# Side-chain changes in a nanobody against a Bradyrhizobium DUF6894 protein

The surface that this nanobody covered on its target, a DUF6894 domain-containing protein from an unclassified Bradyrhizobium, comprised a long loop, the strand following it and one face of a helix. It mixed hydrophobic side chains with acidic ones and exposed backbone.

Target sequence: MTRYFFNVGGIRPFQDTLGEELFDDNAAWQAALDIARHIVASLRPGEGCRLEVMSAGRLIHSIEMTTKPSHAPALVDCDTNLASLR

Starting nanobody: QVQLVESGGALVQPGGSLRLSCAASGFVDSIAIVRWYRQAPGKEREWVAGIFLVYDHKSYEDSVEGRFTISRDDARNTVYLQMNSLKPEDTAVYYCAANAVDEDGTTYSYWGQGTQVTVSS

Residues are numbered sequentially along each chain, without an antibody numbering scheme. At the start, the binder's CDR1 and CDR3 lay along the target loop around F14 to G19, its framework reached the strand at E20 to L22, and its CDR2 met the helix between D34 and S42. Each trial changed the running best, initially the starting design. All structures here were computational predictions, and all outcomes came from scoring their interfaces rather than from measurement.

Trial 1. The change was R to W at position 35 in CDR1, where arginine formed salt bridges with the target's D16 and E20 and lay against G19. By the score, the variant was far inferior to the starting design. It could not be placed reliably on the target, probably because a neutral ring cannot pair with two carboxylates.

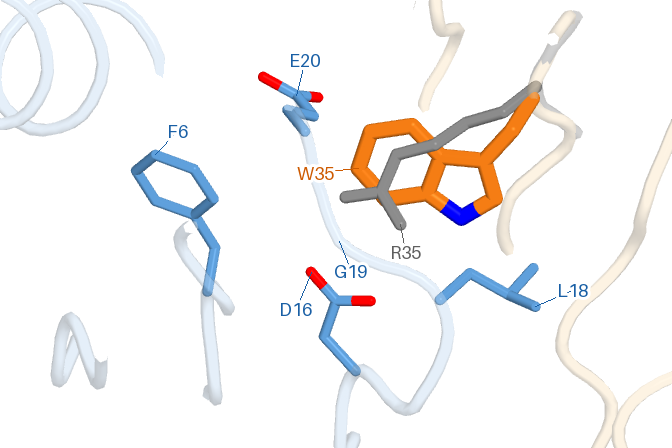
R to W at position 35, overlaid on the earlier pose, with the old side chain gray, the new one orange and target residues, including D16 and E20, blue. Each close-up shows one of several predicted models, with close polar atoms joined by dashes; the text goes by what most predictions agree on, which may be fewer bonds.

Trial 2. In CDR3, S to W at position 109 replaced a small residue touching the target's L18. The result was far inferior to the running best by the score. No dependable binding arrangement emerged; tryptophan may have been too bulky beside the loop.

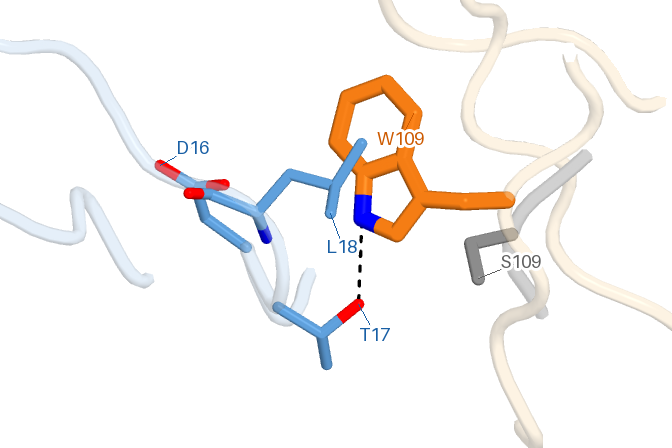
S to W at position 109, with target residues D16, T17 and L18.

Trial 3. Two CDR2 changes came together: F to W at position 52, which touched the target's F14 and I35, and Y to R at position 55, which touched I39 and S42. The pair scored as far inferior. The binder's placement became uncertain. Either a larger ring or a charge among hydrophobic residues could have been responsible.

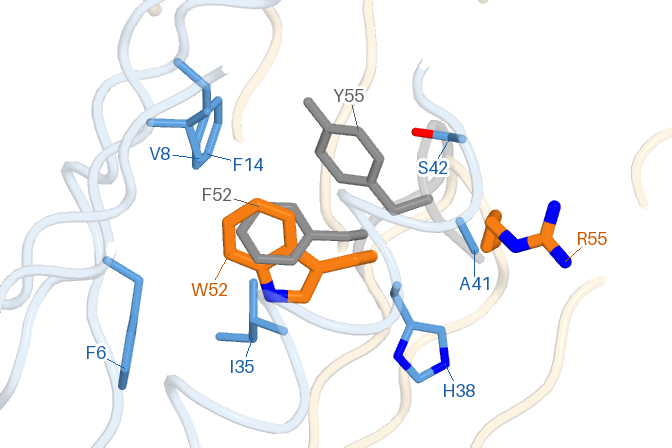
F to W at position 52 and Y to R at position 55, with target residues including F14, I35 and S42.

Trial 4. This trial combined T to I at position 107 with S to G at position 109. The threonine had hydrogen-bonded to the backbone of target Q15, while the serine touched L18. The variant was far inferior by the score, and its predicted position was unreliable. Isoleucine lacks a hydroxyl and glycine adds flexibility, so either might have unsettled CDR3.

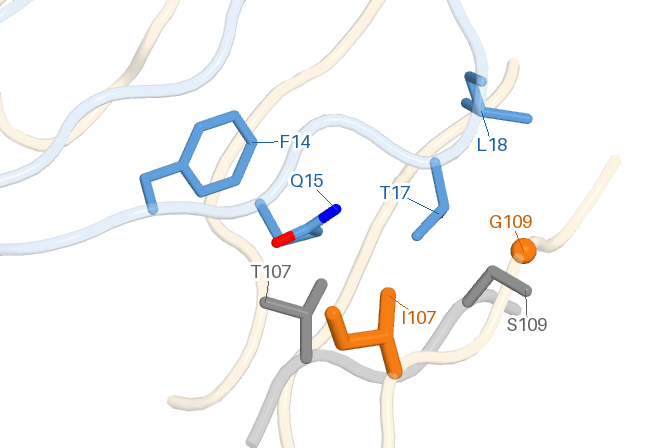
T to I at position 107 and S to G at position 109, with target residues including Q15 and L18.

Trial 5. R to F at position 35 put a phenyl ring in place of the partner of target D16 and E20. The score marked it as far inferior. No trustworthy complex was predicted, suggesting that a ring smaller than tryptophan still could not substitute for the charge.

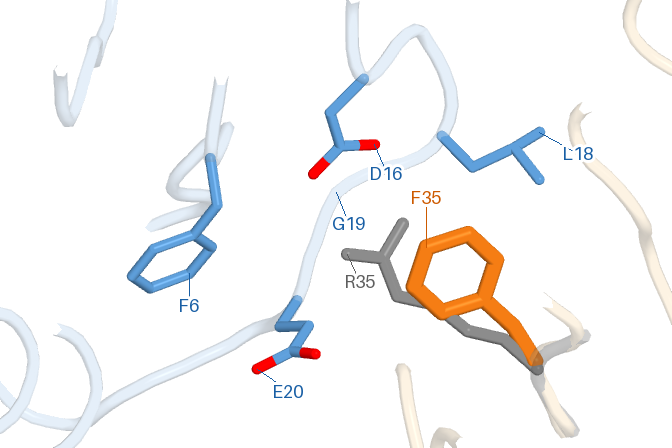
R to F at position 35, overlaid on the earlier pose, near target D16 and E20.

Trial 6. Y to F at position 55 removed the hydroxyl from a ring resting against the target's I39 and S42. This variant was superior by the score and became the running best. Phenylalanine touched target V8, F14, H38 and I39, apparently settling into hydrophobic surroundings more easily without a polar tip. Elsewhere, binder I33 gained contact with D16 and V101 with F14, while binder N99 lost F14 and S109 lost L18.

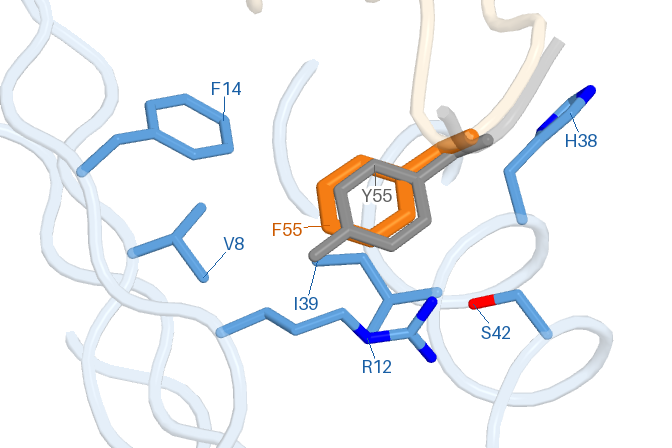
Y to F at position 55, with target residues including V8, F14, H38 and I39.

Trial 7. With F55 carried forward, R to L at position 35 exchanged the arginine bridging target D16 and E20 for a branched hydrocarbon. It proved far inferior by the score. The model found no convincing placement. Since leucine is smaller than arginine, lost charge seemed a likelier cause than crowding.

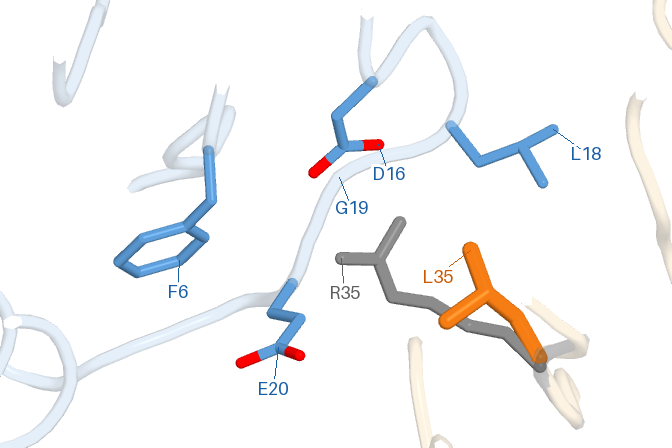
R to L at position 35, overlaid on the earlier pose, near target D16, L18 and E20.

Trial 8. R to W at position 35 recurred, now alongside F55, again replacing the arginine paired with target D16 and E20. Against the running best it was far inferior by the score. Placement remained doubtful, so the altered CDR2 apparently could not compensate for the missing salt bridges.

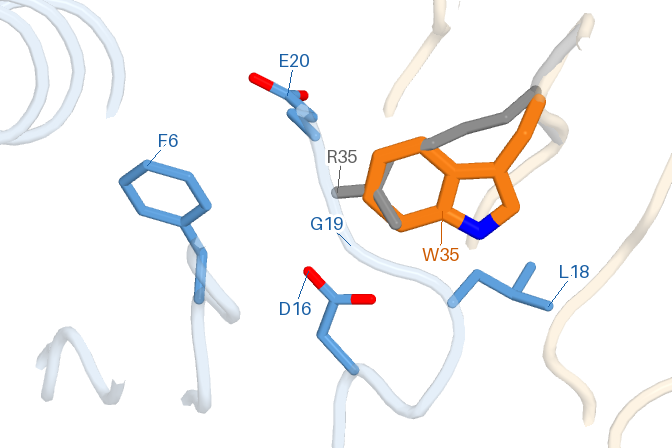
R to W at position 35, overlaid on the earlier pose, near target D16, G19 and E20.

Trial 9. H to A at position 57 in CDR2 accompanied T to S at position 107. Histidine had hydrogen-bonded to target D34 and leaned against D34, I35 and H38; threonine had bonded to the Q15 backbone. Together they were far inferior by the score. Serine preserved its bond, but alanine reached only H38, which pointed to position 57 as the likelier cause. Binder F55 also lost target F14, although W47 and S109 gained contacts.

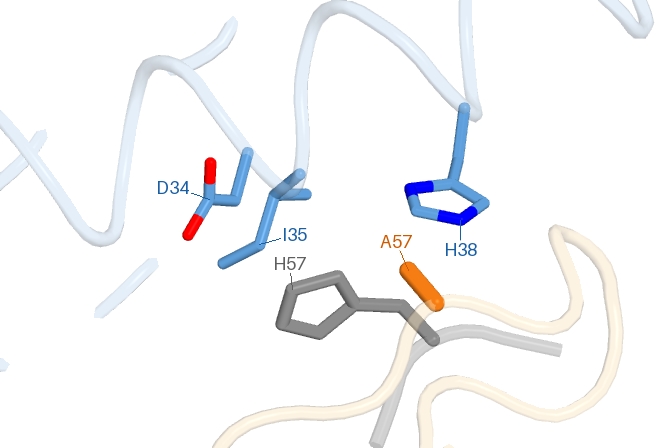
H to A at position 57, with target residues D34, I35 and H38.

Trial 10. I to F at position 33 enlarged a CDR1 residue touching the target's F14 and D16. The variant was about level by the score, and isoleucine stayed. The ring contacted only F14, so the extra bulk seemed tolerated without finding a new partner.

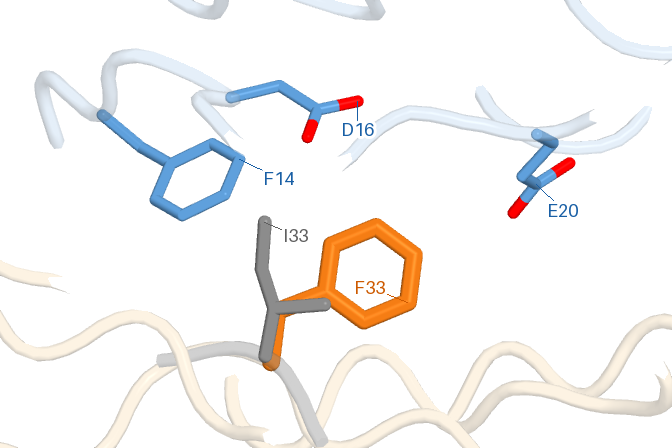
I to F at position 33, with target residues F14, D16 and E20.

Trial 11. H to A at position 57 was made alone, trimming the side chain that met target D34, I35 and H38. By the score it was far inferior. Alanine kept only H38, while binder W47 gained target L22. This change was therefore sufficient for a large setback, probably through loss of the D34 hydrogen bond and of packing along the helix.

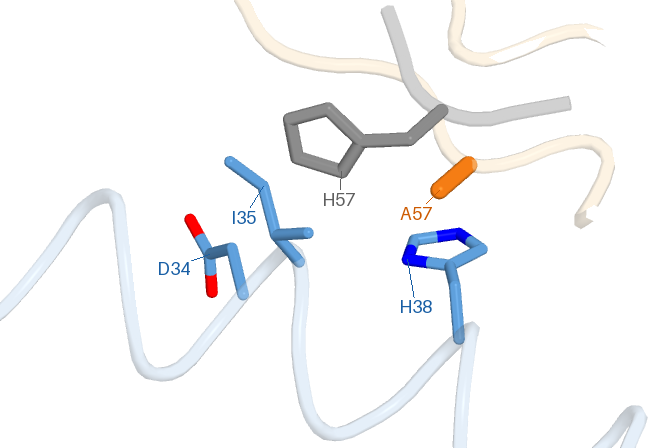
H to A at position 57, beside target D34, I35 and H38.

Trial 12. V to W at position 54 enlarged a CDR2 residue that rested against the target's R12. Superior by the score, it became the running best. Tryptophan reached both R12 and F14, and its broad ring plausibly covered more of the loop. Binder N99 regained target F14, while I33, W47 and F55 lost packing against target D16, E21 and F14, respectively.

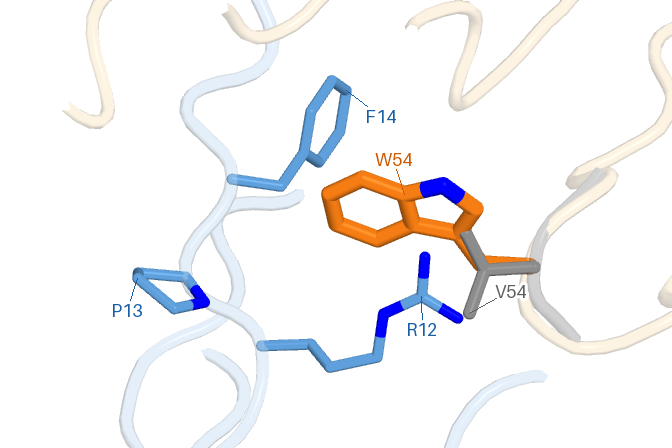
V to W at position 54, with target residues R12, P13 and F14.

Trial 13. On the design carrying W54 and F55, D to Y at position 56 was paired with N to P at position 99. Aspartate had only grazed target H38, whereas the CDR3 asparagine touched F14 and L18 and hydrogen-bonded to the side chain and backbone of T17. The combination was far inferior by the score. Tyrosine remained peripheral; proline touched F14, D16 and L18 but made neither bond. Binder T107 also lost its Q15 bond, though S109 gained one to T17. Disrupted hydrogen bonding seemed the likeliest explanation, but neither change was isolated.

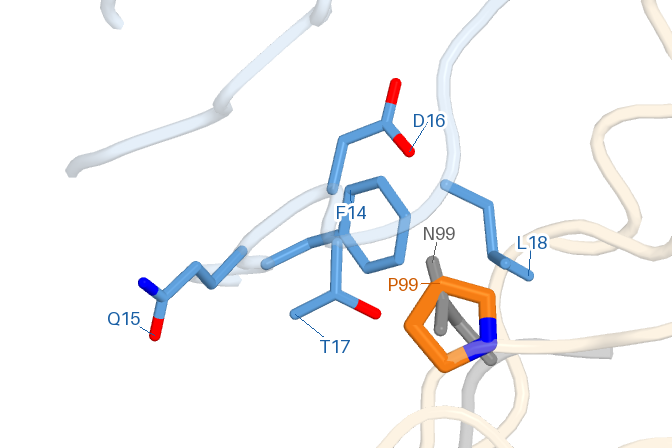
N to P at position 99, with target residues F14 through L18.

Trial 14. W to D at position 54 replaced the ring covering target R12 and F14, while H to A at position 57 replaced the partner of D34, I35 and H38. The score rated this variant far inferior. Aspartate retained only R12, and alanine only H38. Because the alanine change had been costly alone, aspartate's own effect remained unclear.

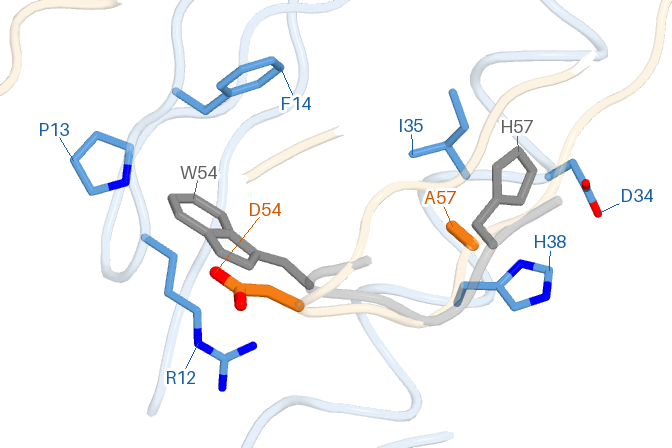
W to D at position 54 and H to A at position 57, with target residues including R12, F14, D34 and H38.

Trial 15. W to R at position 54 came with N to L at position 99, altering the residues that covered target R12 and F14 and bonded to T17. The outcome was far inferior by the score, with no credible docking arrangement. Arginine might have repelled R12, and leucine's side chain cannot hydrogen-bond, but their effects could not be separated.

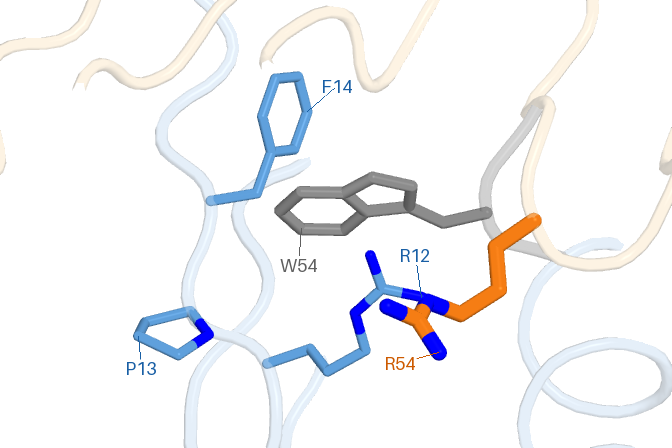
W to R at position 54, overlaid on the earlier pose, near target R12, P13 and F14.

Trial 16. W to Y at position 54 was combined with S to R at position 59, both in CDR2. Tryptophan had covered target R12 and F14, while serine scarcely reached E20. This pair was superior by the score and was kept. Tyrosine preserved both contacts, and arginine formed salt bridges with E20 and D34 while lying against A31 and I35. Binder Y37 gained packing and a backbone hydrogen bond at target L18, and F55 regained F14, though R35, H57 and N99 each lost some packing. Linking acids on the strand and helix was a plausible benefit, but neither change was tested alone.

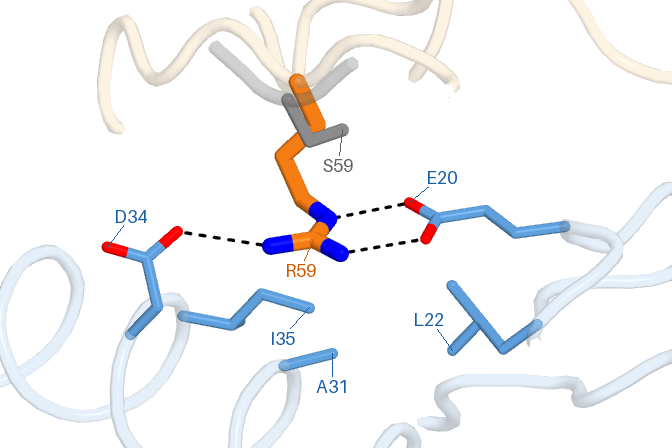
S to R at position 59, with target residues including E20, A31, D34 and I35.

The overall best came from trial 16. It differed from the start by Y54, F55 and R59 and was far superior to it by the score, with a confidently predicted interface.

Final nanobody: QVQLVESGGALVQPGGSLRLSCAASGFVDSIAIVRWYRQAPGKEREWVAGIFLYFDHKRYEDSVEGRFTISRDDARNTVYLQMNSLKPEDTAVYYCAANAVDEDGTTYSYWGQGTQVTVSS

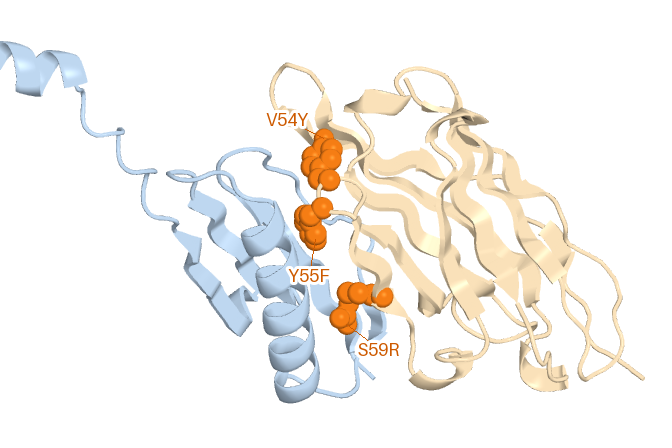
The final complex, with the target pale blue, the binder pale orange and side chains differing from the start shown as orange spheres.

Against this target, the predictions favored long, positive side chains facing the acids: binder R35 for target D16 and E20, and probably R59 for E20 and D34. Around target F14 and the adjoining helix, they favored aromatic rings at binder positions 52, 54 and 55, with phenylalanine preferred to tyrosine at 55. They also favored keeping hydrogen bonds, most clearly from binder H57 to D34, and more tentatively from N99 to T17 and T107 to the Q15 backbone. For predicted binding, the changes to avoid were hydrophobic replacements at 35, alanine at 57 and tryptophan at 109. Charges at 54 or 55 and nonpolar residues at 99 or 107 were also suspect, though tested only in pairs.